# Reading the interface of a minibinder against an FDX-ACB domain

The target is the FDX-ACB domain of the phenylalanine–tRNA ligase beta subunit from Rickettsia bellii: SDYQANFRDYAFIIARDQPVGEIISYINNFNKKLVKSVILFDIYSGDKLPSGKKSIAIRVGLQADDRTLNEDDLNSFSKDLIANIEQKFQGTLR

The starting binder has 91 residues: QELKFKFSGRQKEIAQRIKEVYQRVRENGLSQEDVAELAELMQQIVSDESMPDAFRDIAQFIYDNLGQGAPAINIEIALRIFLRLMAEVEQ

Predicted complex (target, then binder):
């Protein structure tokens, strides 16, 4: 695609025993038209989190094949992602 | 409760090899020899039921990404996470 890529970073609080690979795979696949990359770049399990929880930090690369994404597109994507992570994994945005 | 764990001699040897591969990957990128060595090391961690789940989980993630041909930077970052978690629990 010749259109500009956009990147969004998210930190999700998830169950400590939730395999990180399943979440990363899910994000790579839930919107293949827009999601071009997903990078896990940190895991935090410190005492500041509720018991039994961990936080994962990810960067999602977004790009459409037919236009440049605007801010409304990016915000809609984020709302969809957050809702799906909550529904599928009981994860919450940090 | 914070995670605490004492690594065995064998586990420390595996960790040292992981650290050496991490340094090569940082300096030179991910060679095919590095891919093969990392896959072997990750599988040893994944199959070690005495390892805390956090290490087995990130090892499984790295193993899967190696098999998918993930970019070297993704492998490097995941290895850094693994090694940091190791340092945190051995105190």
């Amino acid at each position: 695609s010749d259109y500009q890529a956009n990147f969004r970073d998210y930190a999700f609080i998830i169950a400590r025993d939730q395999p990180v690979g399943e979440i990363i795979s899910y994000i790579n696949n839930f919107n293949k038209k827009l999601v071009k990359s997903v990078i896990l770049f940190d895991i935090y399990s410190g005492d500041k989190l509720p018991s039994g929880k961990k936080s994962i930090a990810i960067r999602v690369g977004l790009q459409a094949d037919d236009r440049t994404l605007n801010e409304d597109d990016l915000n809609s994507f984020s709302k969809d992602l957050i809702a799906n992570i909550e529904q599928k994994f009981q994860g919450t945005l940090r | 409760q914070e995670l605490k764990f004492k690594f065995s001699g064998r586990q420390k040897e595996i960790a040292q090899r992981i650290k050496e591969v991490y340094q090569r990957v940082r300096e030179n990128g991910l060679s095919q020899e590095d891919v093969a060595e990392l896959a072997e090391l990750m599988q040893q961690i994944v199959s070690d039921e005495s390892m805390p789940d956090a290490f087995r989980d990130i090892a499984q993630f790295i193993y899967d990404n190696l098999g998918q041909g993930a970019p070297a930077i993704n492998i490097e970052i995941a290895l850094r996470i693994f090694l940091r978690l190791m340092a945190e629990v051995e105190q």

The target's site centres on a strand running from Val38 to Ile43, flanked by loops and by a helix carrying Val20, Gly21 and Ile24. The binder faces it with Asp57, Ile58 and Phe61 on helix 3, and Ile77, Ile81 and Arg84 on helix 4.

Nothing here is measured in a laboratory: every structure and outcome is a computed prediction. Each mutant carries substitutions in the binder and is compared with the parent sequence, the best design up to that point.

## Helix 4 and the target's strand

What is your verdict on valine 89 to alanine: tighter, looser or unchanged predicted binding?

Result: Tighter, and this becomes the parent sequence. Neither side chain, near the end of helix 4, makes steady contact with the target. Binder Gln1 gains a backbone hydrogen bond to target Asp47, but the contacts do not explain how.

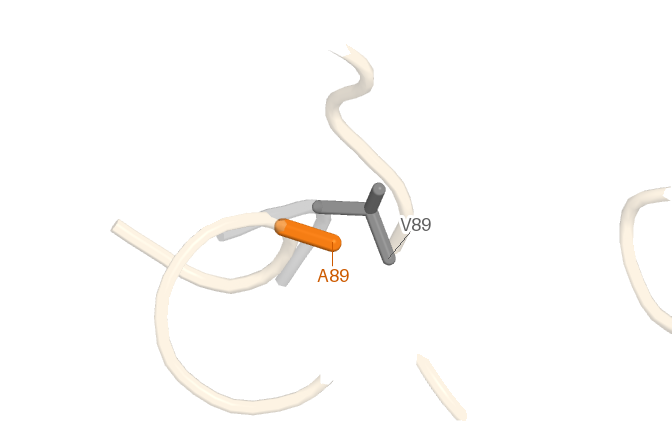
Valine 89 to alanine, with no target residue near enough to draw; close-ups show old side chains in gray, new ones in orange and target residues in blue. Here and below, any dashes link polar atoms that lie close in one sampled model; the text goes by what most predictions agree on, which may be fewer bonds.

With isoleucine 77 to tryptophan and isoleucine 81 to tyrosine, is the binder predicted to hold on as well as before?

Result: No, far less well. Both isoleucines rest against target Phe41, and Ile81 also meets target Leu40, Asp42 and Ile43. The mutant cannot be placed reliably, perhaps because two large rings crowd this face of helix 4.

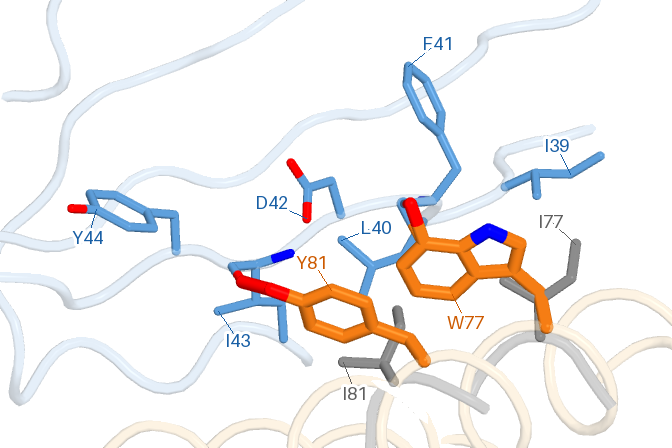
Isoleucine 81 to tyrosine and isoleucine 77 to tryptophan, beside target Ile39 through Tyr44.

Would alanine 54 to isoleucine and isoleucine 58 to leucine be worth keeping?

Result: Yes, predicted binding improves, and both carry forward. On helix 3, Leu58 retains the contact with target Ile43, while Ile54 grazes target Ile43 and Ser45 where alanine has no steady partner. Better hydrophobic cover may help, though neither substitution can be credited alone.

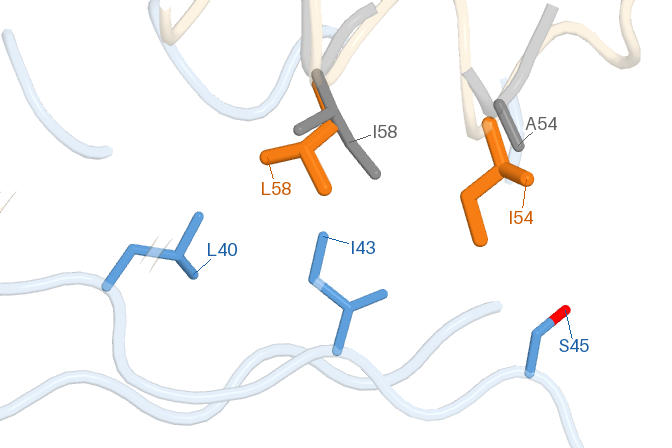
Isoleucine 58 to leucine and alanine 54 to isoleucine, near target Leu40, Ile43 and Ser45.

With glutamine 1 to asparagine, glutamate 2 to proline and isoleucine 81 to valine, is the modelled complex more or less stable?

Result: Slightly more stable, so all three enter the parent sequence. Pro2 lies against target Gly46 and Asp47, plausibly relieving repulsion between binder Glu2 and that aspartate. Asn1 loses glutamine's faint contacts. Val81 no longer reaches target Leu40, while binder Ile77 gains target Ile39. Their separate contributions are unknown.

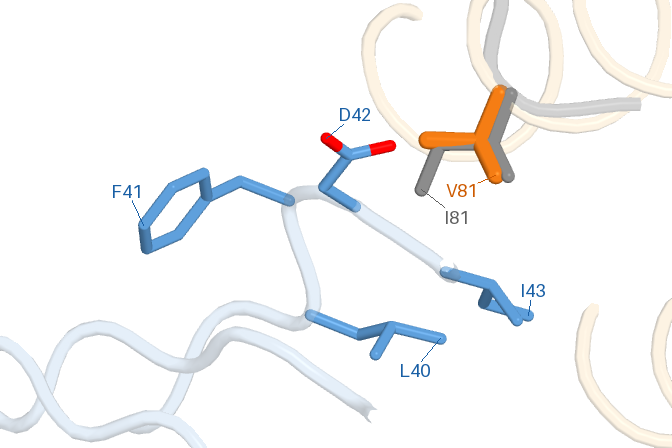
Isoleucine 81 to valine, against target Leu40 through Ile43.

## Helix 3 and its surroundings

After valine 25 to isoleucine and glutamine 68 to glutamate, does predicted binding go down?

Result: Yes, it goes down. Neither position, on helices 1 and 3 respectively, steadily touches the target before or after. Binder Val81 loses target Phe41, suggesting an indirect effect.

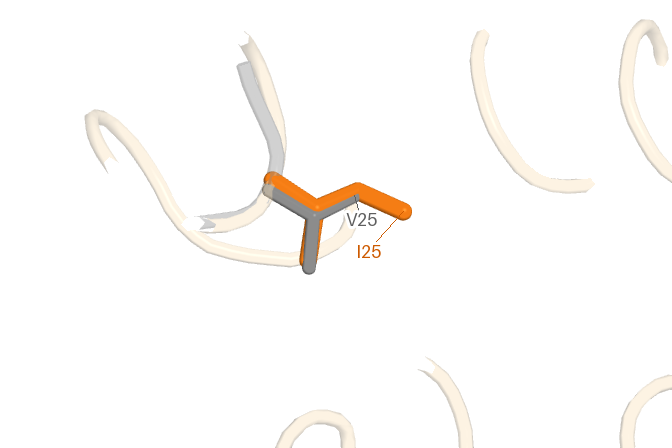
Valine 25 to isoleucine, with no target residue close enough to show.

How would you call phenylalanine 61 to tyrosine: tighter, looser or the same in prediction?

Result: About the same, and the parent sequence stays. Both rings nestle among target Val20, Gly21, Ile24 and Leu40. This nonpolar patch apparently accepts the hydroxyl without rewarding it.

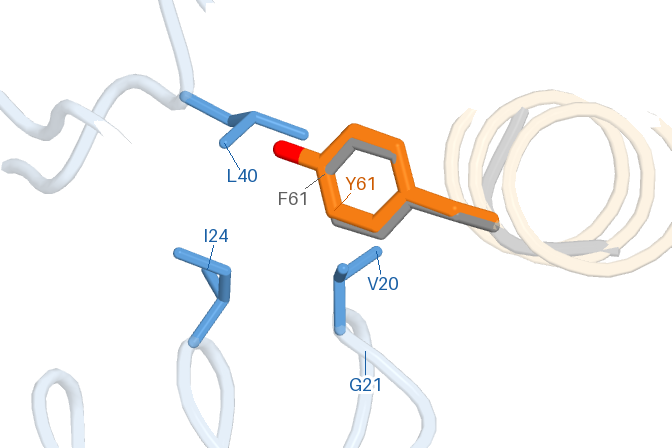
Phenylalanine 61 to tyrosine, among target Val20, Gly21, Ile24 and Leu40.

Is the binder expected to keep its grip with aspartate 57 to leucine, leucine 58 to valine and valine 81 to methionine?

Result: No, its predicted grip is far weaker, and no dependable arrangement emerges. In the parent sequence, Asp57 forms a salt bridge with target Lys54 and a hydrogen bond to the backbone of target Val20. Leucine's side chain can do neither, though replacing two partners of target Ile43 may also hurt.

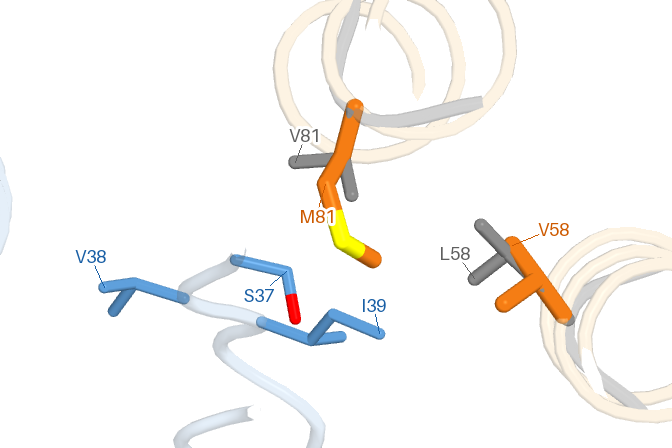
Valine 81 to methionine and leucine 58 to valine, with the old binder overlaid on the new pose near target Ser37, Val38 and Ile39.

Is aspartate 57 to glutamine worth adopting?

Result: No, predicted binding declines sharply. Gln57 still touches target Pro19, but its backbone partner changes from target Val20 to Asp17, and the salt bridge to target Lys54 becomes a hydrogen bond. Binder Phe61, Ile77 and Val81 each lose a contact. Lost charge and extra length may both matter.

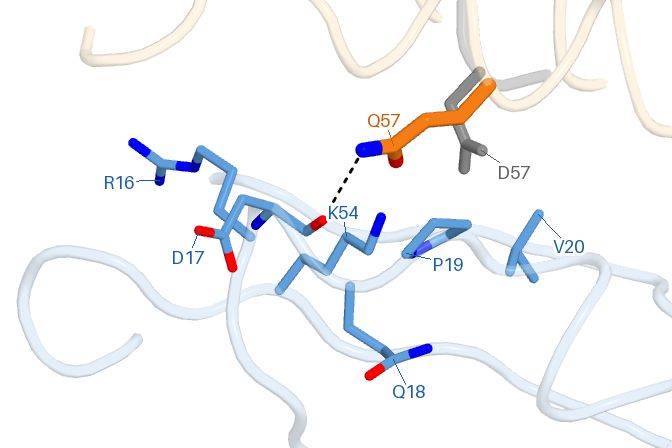
Aspartate 57 to glutamine, near target Arg16 through Val20 and Lys54.

## Across helices 3 and 4

Would glutamate 76 to isoleucine, valine 81 to isoleucine and phenylalanine 82 to leucine make the modelled complex more or less stable?

Result: About equally stable, so none is kept. Positions 76 and 82 have no steady target partner either way. Ile81 regains target Leu40 and the binder's N-terminal loop adds contacts, but binder Ile77 loses target Ile39, possibly an even trade.

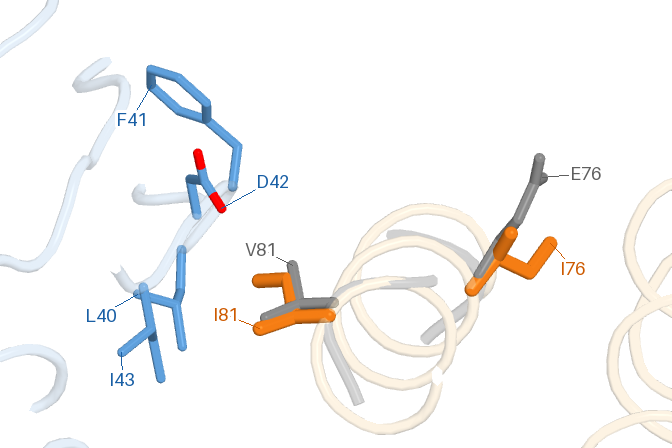
Valine 81 to isoleucine and glutamate 76 to isoleucine, with target Leu40 through Ile43.

Does predicted binding fall after aspartate 57 to isoleucine, phenylalanine 61 to tyrosine and valine 81 to leucine?

Result: Yes, steeply. Ile57 only brushes the target, without aspartate's polar bonds. Tyr61 loses target Gly21 and Ile24, and Leu81 loses target Phe41. Since tyrosine alone is tolerated, suspicion falls on the other substitutions, particularly at position 57.

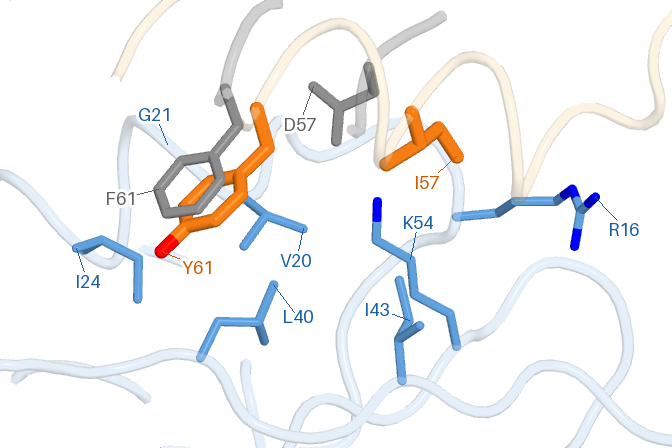
Phenylalanine 61 to tyrosine and aspartate 57 to isoleucine, with target residues including Val20, Ile24, Leu40 and Lys54.

What is your verdict on leucine 58 to isoleucine with valine 81 to asparagine: tighter, looser or unchanged predicted binding?

Result: Far looser, with no trustworthy placement on the target. Both original residues touch target Ile43. Isoleucine at 58 is accommodated in the starting binder, so the likelier problem is polar asparagine facing hydrophobic target Phe41 and Ile43.

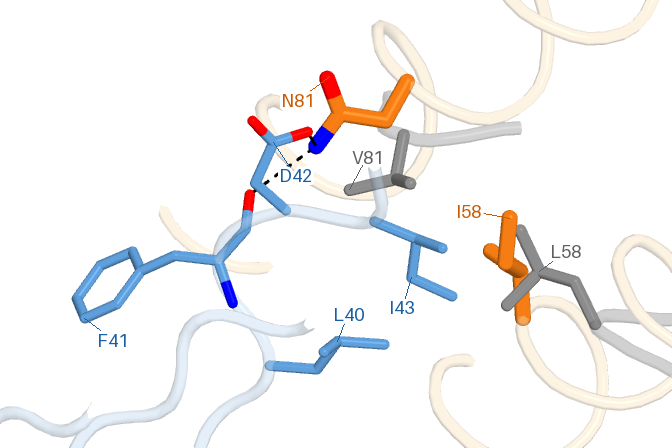
Valine 81 to asparagine and leucine 58 to isoleucine, beside target Leu40 through Ile43.

With alanine 36 to glutamate, phenylalanine 61 to tyrosine and valine 81 to isoleucine, does the modelled binder hold on as well?

Result: Yes, about as well, leaving the parent sequence unchanged. Position 36, on helix 2, has no steady target contact, and Tyr61 keeps phenylalanine's partners. Again Ile81 reaches target Leu40 while binder Ile77 releases target Ile39.

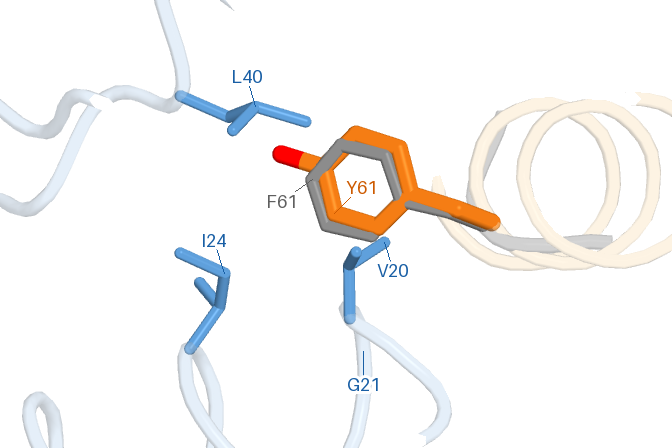
Phenylalanine 61 to tyrosine, facing target Val20, Gly21, Ile24 and Leu40.

Would aspartate 57 to glutamate be worth keeping?

Result: No, predicted binding declines greatly. Glu57 keeps the salt bridge to target Lys54 but loses target Pro19 and the hydrogen bond to target Val20. Binder Phe61 also loses that valine. Charge alone seems insufficient: one extra methylene probably spoils the geometry that lets aspartate serve several partners at once.

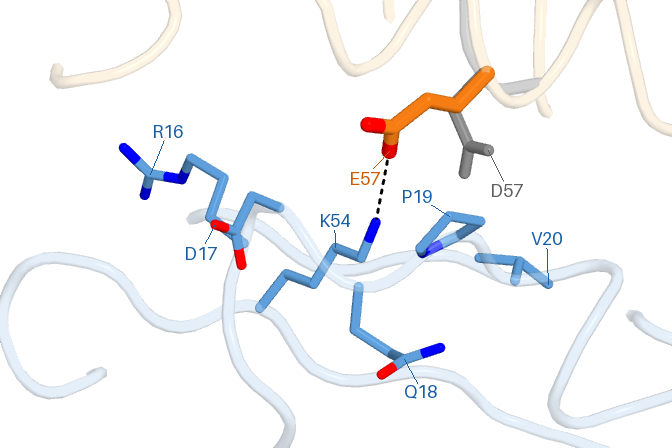
Aspartate 57 to glutamate, near target Arg16 through Val20 and Lys54.

With leucine 58 to tryptophan, arginine 84 to methionine and leucine 85 to isoleucine, is the predicted complex more or less stable?

Result: Far less stable, and its arrangement is uncertain. In the parent sequence, both leucines touch target Ile43, while Arg84 bonds to that residue's backbone and pairs with target Asp42. Methionine cannot replace those polar links and tryptophan may crowd the strand, but no single cause is isolated.

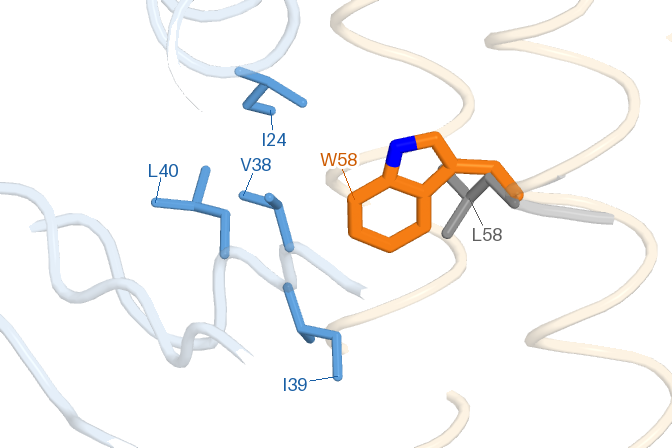
Leucine 58 to tryptophan, with the old binder overlaid on the new pose near target Ile24, Val38, Ile39 and Leu40.

## The N-terminal loop and helix 4

After proline 2 to histidine and leucine 85 to phenylalanine, does predicted binding drop?

Result: Yes, by a lot. His2 trades proline's contacts with target Gly46 and Asp47 for a backbone hydrogen bond with target Ser45. Phe85 also meets that serine, instead of target Ile43. New contacts appear elsewhere but apparently cannot compensate.

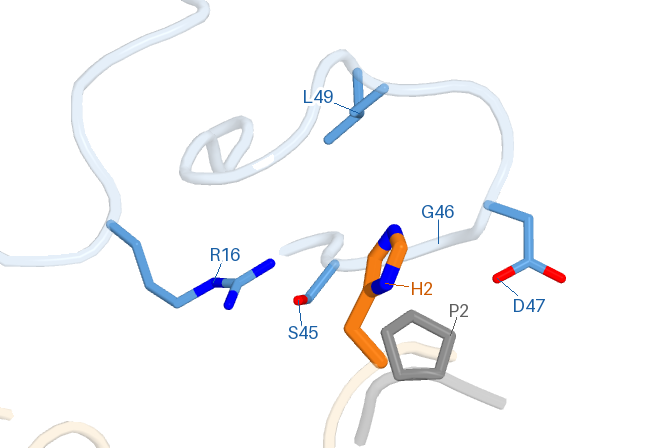
Proline 2 to histidine, near target Arg16, Ser45, Gly46, Asp47 and Leu49.

How would you judge isoleucine 77 to valine with leucine 85 to tryptophan: tighter, looser or the same in prediction?

Result: Far looser. Val77 keeps target Phe41 but exchanges Ile39 for Leu40, and Trp85 spreads from target Ile43 to Ser45. Binder Leu58 loses target Ile43, and binder Pro2 leaves target Gly46 and Asp47. The bulky ring may displace them, though valine could contribute.

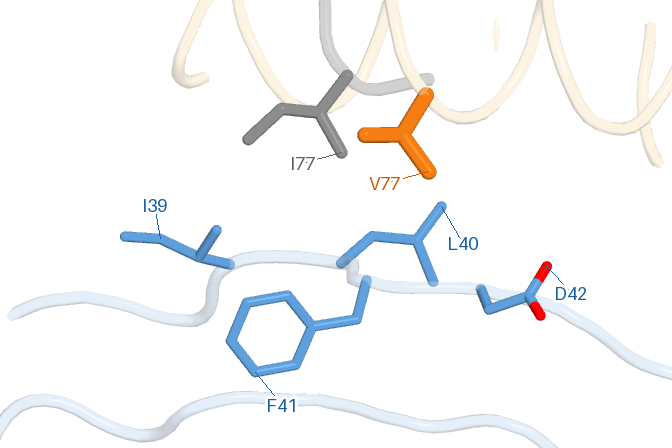
Isoleucine 77 to valine, against target Ile39 through Asp42.

## The patch between the target's helix and strand

Is the binder predicted to hold on as well with phenylalanine 61 to valine and leucine 85 to phenylalanine?

Result: No, much less well. Val61 reaches only target Ile24, probably leaving the patch underfilled. Phe85 keeps target Ile43, but binder Asp57 loses its salt bridge. Either substitution could be responsible.

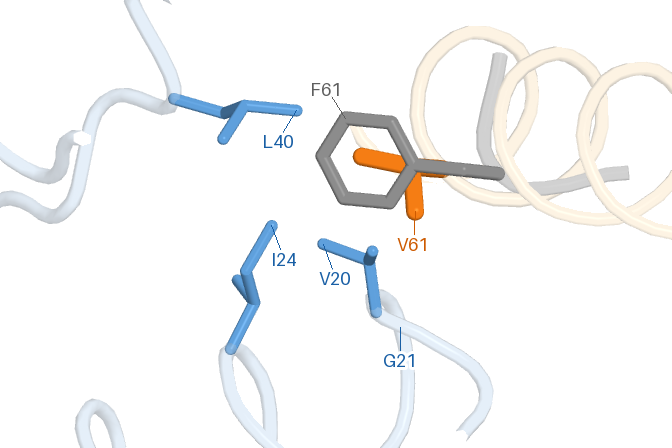
Phenylalanine 61 to valine, among target Val20, Gly21, Ile24 and Leu40.

Would phenylalanine 61 to methionine make the modelled complex more or less stable?

Result: Less stable. Met61 keeps target Ile24 and Leu40 but leaves Val20 and Gly21 for Ile39. The binder shifts, and its Asp57 loses target Pro19. A flexible chain seems to seat helix 3 less well than a flat ring.

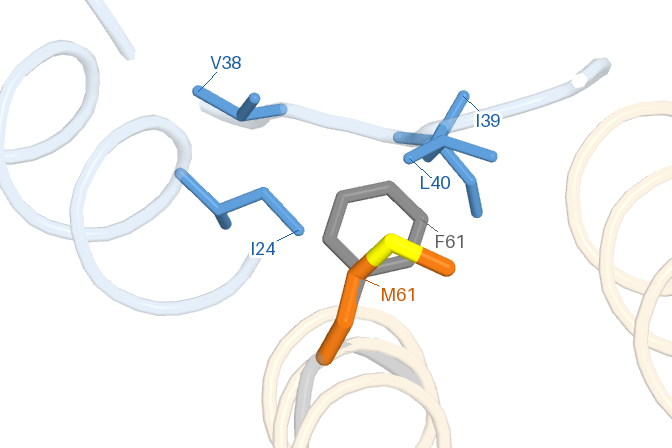
Phenylalanine 61 to methionine, with the old binder overlaid on the new pose near target Ile24, Val38, Ile39 and Leu40.

## What this target wants

The best design, predicted to bind far better than the start, carries Asn1, Pro2, Ile54, Leu58, Val81 and Ala89: NPLKFKFSGRQKEIAQRIKEVYQRVRENGLSQEDVAELAELMQQIVSDESMPDIFRDLAQFIYDNLGQGAPAINIEIALRVFLRLMAEAEQ

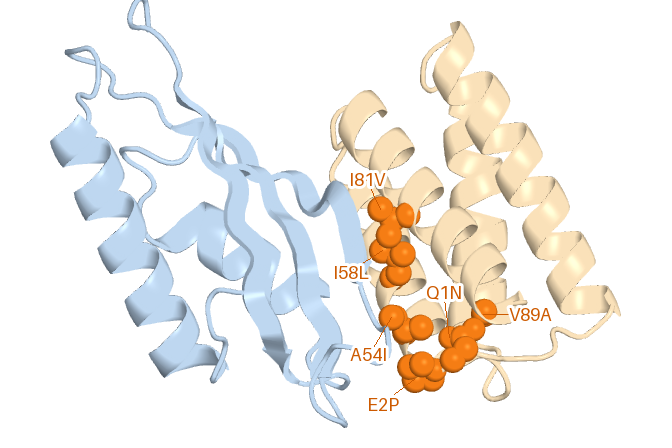
The final complex, with the target pale blue, the binder pale orange and side chains that differ from the start as orange spheres.

On helix 3, the predictions favor aspartate at binder position 57, short and charged, linking target Lys54 with the backbone of target Val20. Even glutamate and glutamine fare badly. At binder position 61 they favor phenylalanine or tyrosine, covering target Val20, Gly21, Ile24 and Leu40.

Along the target's strand, they favor moderately sized aliphatic side chains on the binder: Leu58, Ile77, valine or isoleucine at 81, and Leu85. Binder Arg84 complements target Asp42, and binder Pro2 avoids placing a negative charge beside target Asp47. These preferences are less certain because they come from combined substitutions.

The predictions argue against replacing binder Asp57, removing the ring at 61, putting a polar residue at 81, or introducing bulky aromatics at 58, 77, 81 or 85.